# Side-chain changes in a nanobody against a mycobacterial DUF732 protein

The surface covered by this nanobody is a largely helical face of a DUF732 domain-containing protein from Mycobacteriaceae, where acidic and polar side chains mix with small and hydrophobic ones. All structures and outcomes below were predicted by a model, so they are plausible but have not been measured.

Target sequence: MRALTAVLATFLTSVLLAAPTAADPDTDFTNELHTYGIYGQPDYHAWIAKTTCERLHRGIDKDVYASATFVGRNLTHDTTTGQAWQFLAAALGTYCSDQLVRFDAATQ

Starting nanobody: QVQLQESGGGLVQPGGSLRLSCAASGFTLDTFTIYWVRQAPEKGLEWVSTISGLGNNKYYKDSVKGRFTVSRDNAKNTLYLQMNSLKPEDAAQYYCARLGVYGFSDHYRGQGTQVTVSS

Predicted complex (target, then binder):
Amino acid sequence: MRALTAVLATFLTSVLLAAPTAADPDTDFTNELHTYGIYGQPDYHAWIAKTTCERLHRGIDKDVYASATFVGRNLTHDTTTGQAWQFLAAALGTYCSDQLVRFDAATQ
Amino acid sequence: QVQLQESGGGLVQPGGSLRLSCAASGFTLDTFTIYWVRQAPEKGLEWVSTISGLGNNKYYKDSVKGRFTVSRDNAKNTLYLQMNSLKPEDAAQYYCARLGVYGFSDHYRGQGTQVTVSS
Repeated sequence: MRALTAVLATFLTSVLLAAPTAADPDTDFTNELHTYGIYGQPDYHAWIAKTTCERLHRGIDKDVYASATFVGRNLTHDTTTGQAWQFLAAALGTYCSDQLVRFDAATQ
Repeated sequence: QVQLQESGGGLVQPGGSLRLSCAASGFTLDTFTIYWVRQAPEKGLEWVSTISGLGNNKYYKDSVKGRFTVSRDNAKNTLYLQMNSLKPEDAAQYYCARLGVYGFSDHYRGQGTQVTVSS
């Protein structure tokens, strides 16, 4: 009786510690946007972010100003400039972090 | 005025550890995504790690996953990069960087801190 109770408590603890937090980048992105006060349809936000990564990869956006314009154009009209840039950083950080160095290249 | 200052670099043997610090002034870390980049001699800038404004989401370059941990201390307004199991290919100048609210005019990067890995 006592050993079964201890085993159940151990299993619950192990399950909680093993839960994958990095397996769903769309959920991670949505949660980060909420910390900036950016709300909306998660699939649409993920589409903006993934499309921004593709535009940078394909050379459609020649710099991060072009990317910020694309992002701002696709968010609601009450989105602040700060929120648009926070969205862009989070999008690149989540879906194409290798592109974050473009900000450093543009600080000239 | 916004500033970032990296510290904690040094010389370490392969398999050793270092903790880098990124001290922020002029802004509160909890409002911005911060990222670590590095540059080895004769190489371009390479992204290493990203942490969200509240620290809820952390991302790593594949080659450093399991070895590096990014964290922050809000009371000290300071970000940390704990680097374990260091390899010669990790030797570089390390920078922390913040994307600004108004684009490039407030995009900031510190002066960097040197990490050297040699036997």

Numbering runs sequentially along each chain and follows no antibody scheme. Each design was built from, and compared with, the best one so far, called the template.

## T33W and V101Y

Together, T33W in CDR1 and V101Y in CDR3 were computed to be favorable. The starting nanobody had no reliable placement, but this design settled onto the target. W33 hydrogen-bonded to target E32 and Y36 and lay against A90 and G93, whose small size leaves room for an indole. Y101 rested against target Q86. Neither change could be credited alone, and both entered the template.

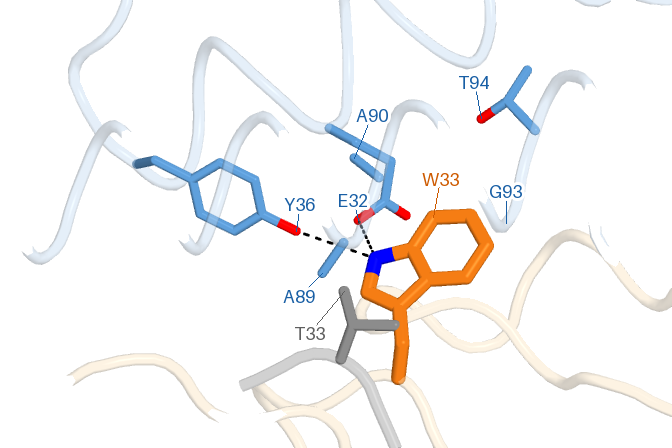
T33W near target E32, Y36, A90 and G93, with the old side chain gray, the new one orange and target residues blue. Dashes in these pictures mark polar contacts in a single prediction; a bond that most other predictions lack is treated as absent in the text.

## L54N and H107L

Pairing L54N in CDR2 with H107L in CDR3 was computed to be strongly unfavorable. L54 had contacted target E32 and T35, while H107 had leaned on target F103 and D104. The variant could not be placed reliably, leaving no new contacts to show which change was responsible. Both were dropped.

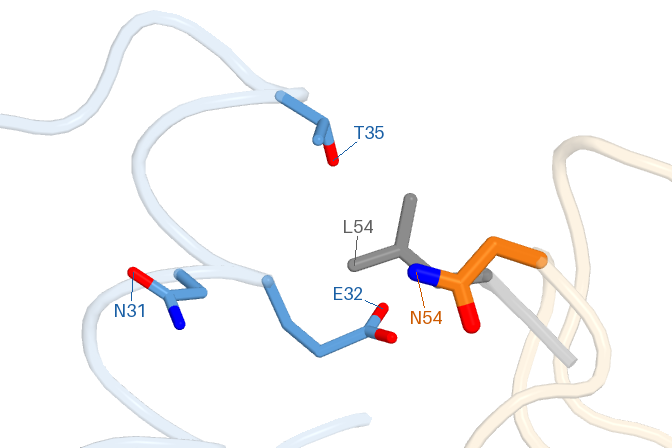
L54N overlaid on the template's pose, beside target N31, E32 and T35.

## Y59R

The CDR2 change Y59R was computed to be favorable. Tyrosine had sat against target G93, whereas arginine hydrogen-bonded to the backbone of target T94 and lay along S97. A long, flexible donor may have suited the backbone oxygens on this stretch of helix. Binder L54 also gained contact with target N31, and binder Y102 with target G82. R59 was carried forward.

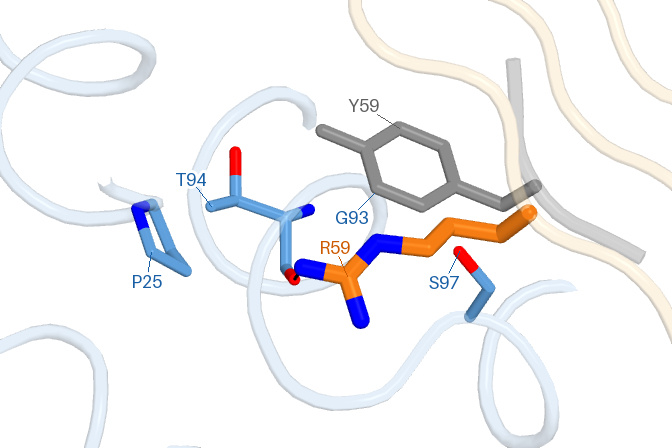
Y59R with target G93, T94 and S97.

## S52T and R59K

The computed effect of S52T with R59K, both in CDR2, was strongly unfavorable. S52 had hydrogen-bonded to target E32, and R59 to the backbone of target T94, but the variant had no dependable docking position. Threonine's extra methyl or lysine's shorter reach could have mattered. The template stayed as it was.

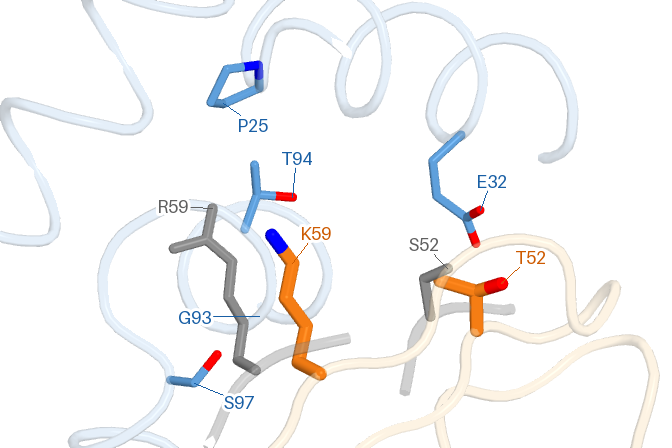
S52T and R59K with target E32, G93, T94 and S97.

## W33E

On its own, W33E in CDR1 was computed to be strongly unfavorable. Tryptophan had covered target E32, A90, G93 and T94 and hydrogen-bonded to Y36. With glutamate, no convincing complex formed, plausibly because it brought a negative charge toward target E32. W33 was retained.

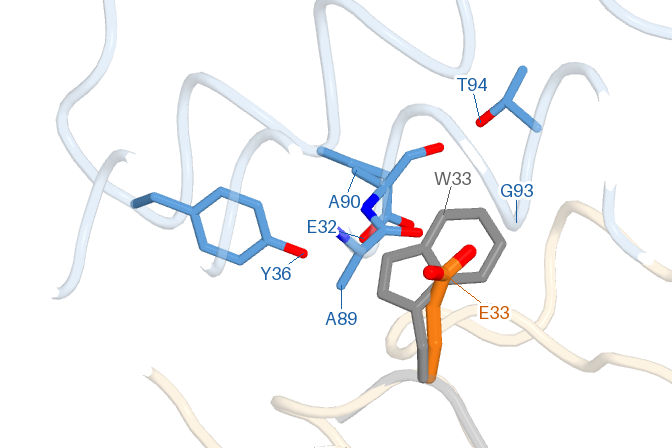
W33E overlaid on the template's pose, near target E32, Y36 and A90.

## S52D and F104Y

A design with S52D in CDR2 and F104Y in CDR3 was computed to be strongly unfavorable and was discarded. D52 replaced a hydrogen bond to target E32 with a nearby like charge, and binder L54 lost its hold on target N31 and E32. Y104 kept the contacts with target V64, Y65 and F103, lost A106, and bonded to Y65 through its backbone. Repulsion was a reasonable suspect, although the tyrosine may have contributed.

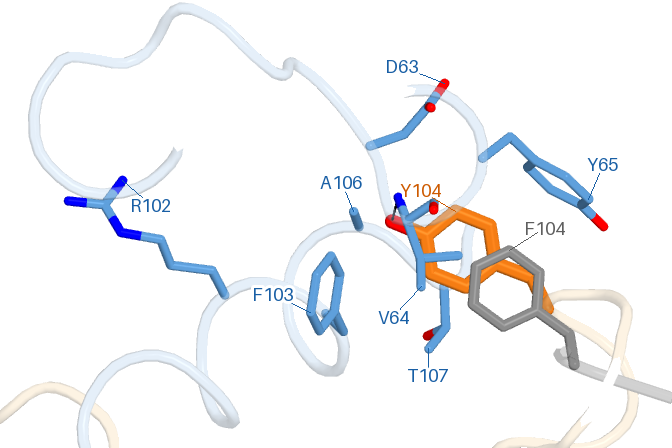
F104Y among target V64, Y65, F103 and A106.

## T50E

At the start of CDR2, T50E was computed to be strongly unfavorable. Threonine had rested against target L100, and the glutamate variant had no reliable placement. Burying a charge beside that leucine was probably costly, and T50 stayed.

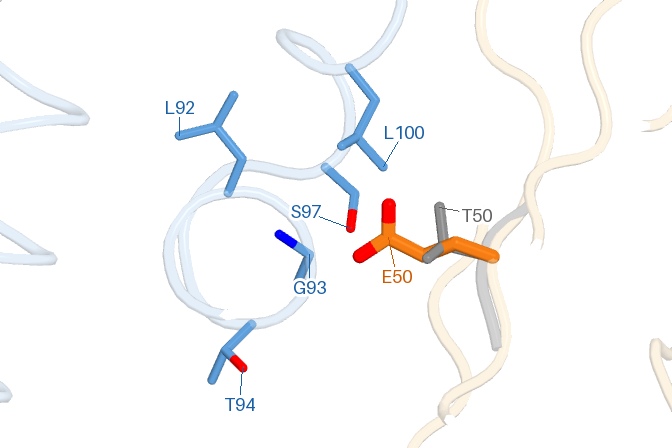
T50E overlaid on the template's pose, near target G93, S97 and L100.

## W33V

W33V in CDR1 was computed to be about neutral, so the template kept tryptophan. Valine gave up the indole's contacts, including the bond to target Y36, and touched target A89 instead. Binder T50 gained a hydrogen bond to target S97, while binder S52 lost its bond to target E32. This tolerance suggested that W33E had suffered more from its charge than from losing the ring.

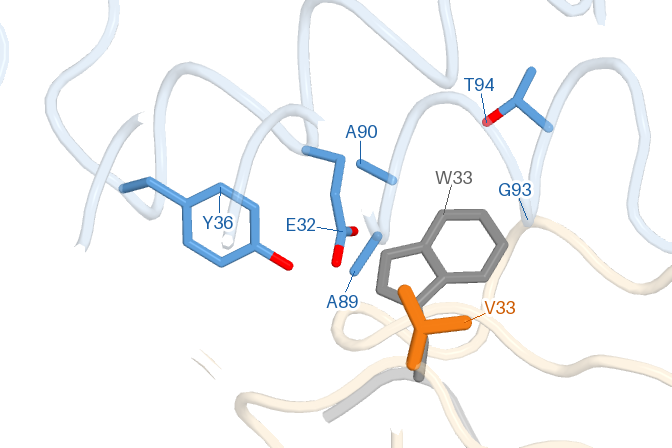
W33V with target Y36, A89, A90 and G93.

## G53R and Y101T

Combining G53R in CDR2 with Y101T in CDR3 made little computed difference. Where glycine had only grazed target E32, arginine formed a salt bridge with it, bonded to T35 and contacted Y36. However, T101 only brushed target Q86, where tyrosine had rested, and binder L54 lost target N31 and E32. Gains and losses may have cancelled, and neither change was kept.

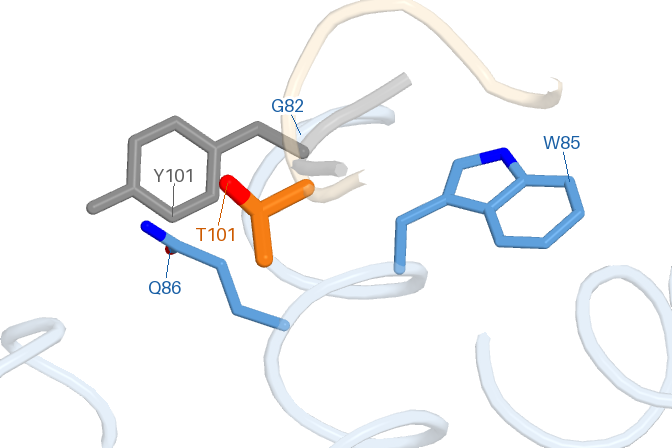
Y101T beside target G82, W85 and Q86.

## S52R and G103L

S52R in CDR2 plus G103L in CDR3 was computed to be unfavorable. R52 exchanged serine's hydrogen bond to target E32 for a salt bridge and reached T35, while L103 met target W85 more fully than glycine had. Binder L54 again lost target N31 and E32, which may have outweighed those additions. The template was unchanged.

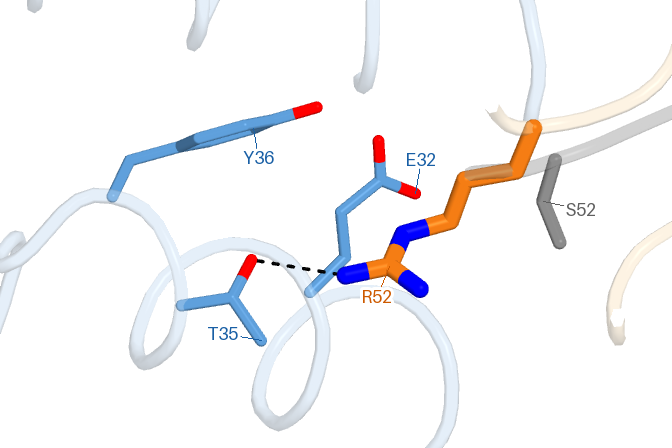
S52R with target E32, T35 and Y36.

## R59Y and Y102P

The CDR2 reversion R59Y, together with Y102P in CDR3, was computed to be unfavorable and was not adopted. Y59 still hydrogen-bonded to target T94 but lacked arginine's contact with S97. Proline lay against target Y65 and W85, whereas Y102 had touched target T81 and G82. Binder L54 also lost target N31 and E32. The result fitted the earlier preference for R59, though proline's constraint on the loop could also have mattered.

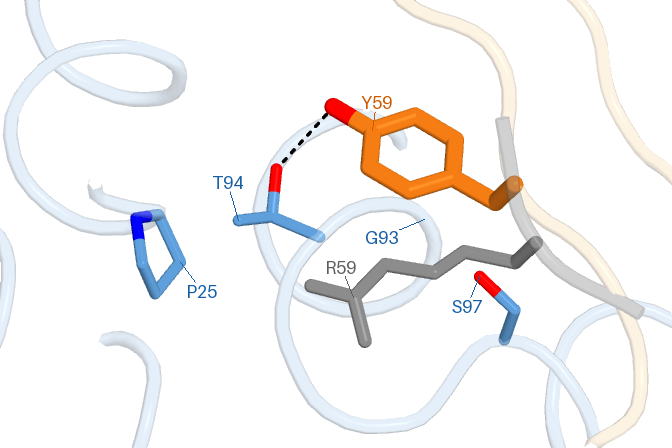
R59Y near target G93, T94 and S97.

## G103Y

In CDR3, G103Y was computed to be roughly neutral. Like glycine, tyrosine only skimmed target W85, and it added a faint touch on T81. Binder Y102 lost target T81 and binder F104 lost target V64, while binder T50 bonded to target S97. The ring apparently found little to hold, and glycine remained.

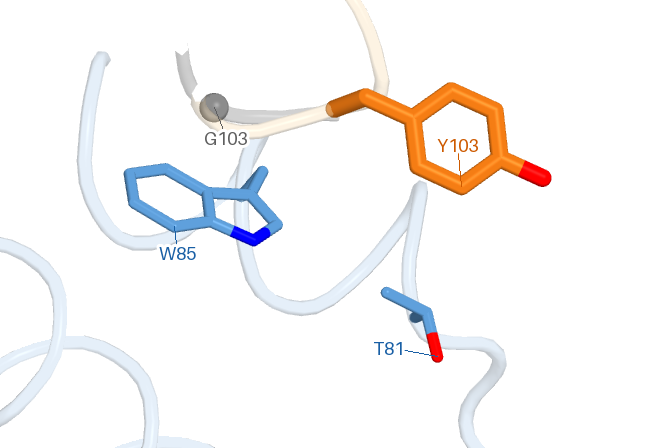
G103Y beside target T81 and W85.

## F104G

Removing a CDR3 ring with F104G had an essentially neutral computed effect. Phenylalanine had contacted target V64, Y65, F103 and A106, whereas glycine offered only a backbone hydrogen bond to Y65. That bond and a new one from binder W33 to target E32 may have compensated, but the contacts did not fully explain the tolerance. F104 stayed in the template.

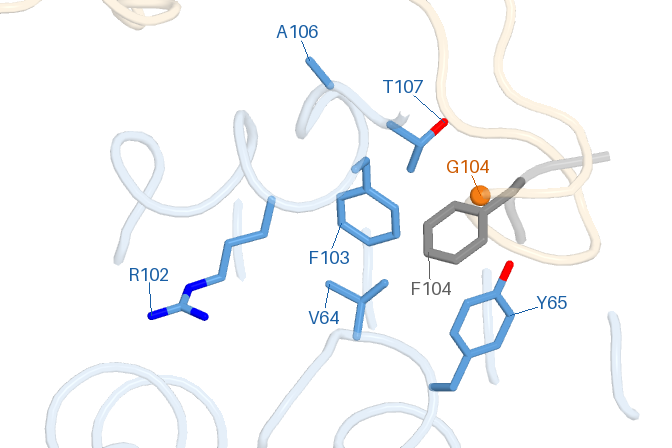
F104G with target V64, Y65, F103 and A106.

## T50L and F104N

T50L in CDR2 alongside F104N in CDR3 was computed to be strongly unfavorable. L50 kept the contact with target L100 and added G93, but binder Y35 lost its bond to the backbone of target L100. N104 gave up phenylalanine's hydrophobic contacts and scarcely reached target Y65. Since glycine had been tolerated there, losing the ring seemed an insufficient explanation. Leucine's bulk or asparagine's polarity may have hurt, and both were dropped.

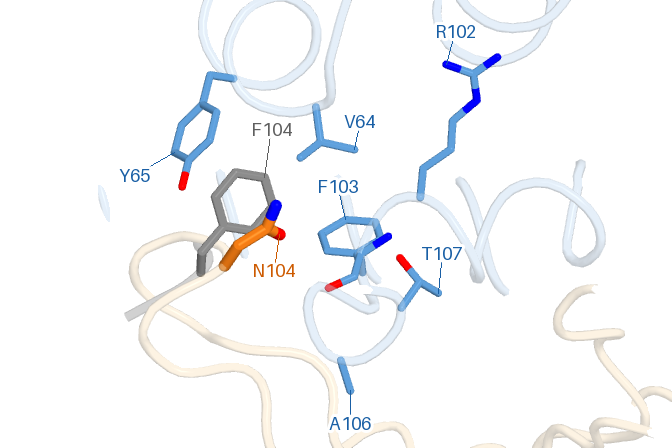
F104N near target V64, Y65 and F103.

## H107L

Made alone, H107L in CDR3 was computed to be strongly favorable and joined the template. Histidine had touched target F103 and D104, while leucine engaged only F103, probably a better match for a nonpolar side chain. Binder Y35 moved from target L100 to F103, binder T31 and F32 gained contacts with target Q86, and binder W33 stopped leaning on target E32. In hindsight, L54N was the likelier problem in the earlier pair, although the template had since changed.

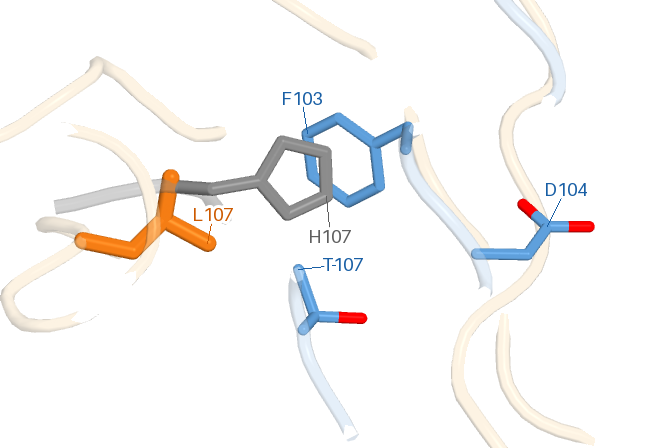
H107L with target F103, D104 and T107.

## Y101V

The CDR3 reversion Y101V was computed to be strongly unfavorable. In the updated template, Y101 lay across target T80, T81 and G82 and hydrogen-bonded to the backbones of T81 and G82. Valine made no lasting contact, the nanobody shifted, and binder T31 and F32 lost target Q86. Threonine had been tolerated alongside G53R, but before the tyrosine held these contacts, so its importance probably depended on the template. Y101 was kept.

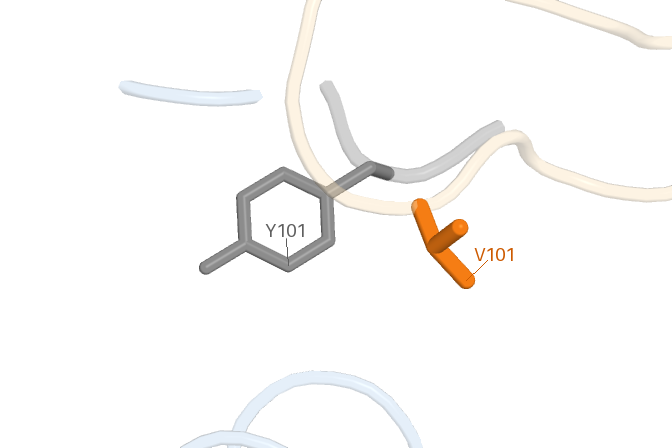
Y101V with the old binder overlaid on the new pose and no target residue close enough to draw.

## F104Y

As a single CDR3 change, F104Y was computed to be strongly unfavorable and was not kept. Phenylalanine had nestled among target V64, W85, F103, A106 and T107, of which tyrosine retained only V64. Binder T31 and F32 lost target Q86, and binder Y35 lost target F103. The added hydroxyl probably fitted this mostly nonpolar site poorly, a problem glycine would not have posed.

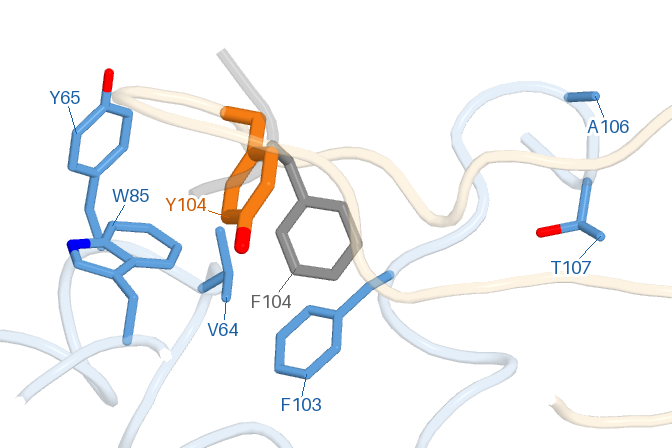
F104Y among target V64, W85, F103, A106 and T107.

## What this target wants from a binder

The best design carried T33W, Y59R, V101Y and H107L. It was computed to be far more favorable than the start, with a confidently predicted interface.

Final nanobody: QVQLQESGGGLVQPGGSLRLSCAASGFTLDTFWIYWVRQAPEKGLEWVSTISGLGNNKRYKDSVKGRFTVSRDNAKNTLYLQMNSLKPEDAAQYYCARLGYYGFSDLYRGQGTQVTVSS

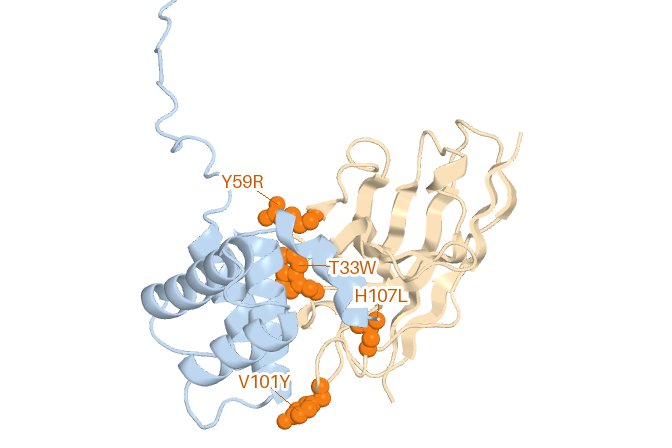
The final complex, with the target pale blue, the binder pale orange and side chains that differ from the start as orange spheres.

The predictions favored hydrophobic cover for target F103, supplied by binder L107, F104 and Y35 with framework V37 and W47. They also favored tyrosine at binder position 101 against target T80 to G82, and arginine at 59, which finally bonded to the backbone of target G93. Binder position 33 suited an uncharged, hydrophobic side chain: tryptophan reached target Y36, though valine did about as well when tried.

Near target E32, the predictions favored keeping binder S52 and L54, since designs with new salt bridges brought no net gain. They argued against acidic residues at binder positions 33 and 50, and probably 52, and against polar side chains at 104.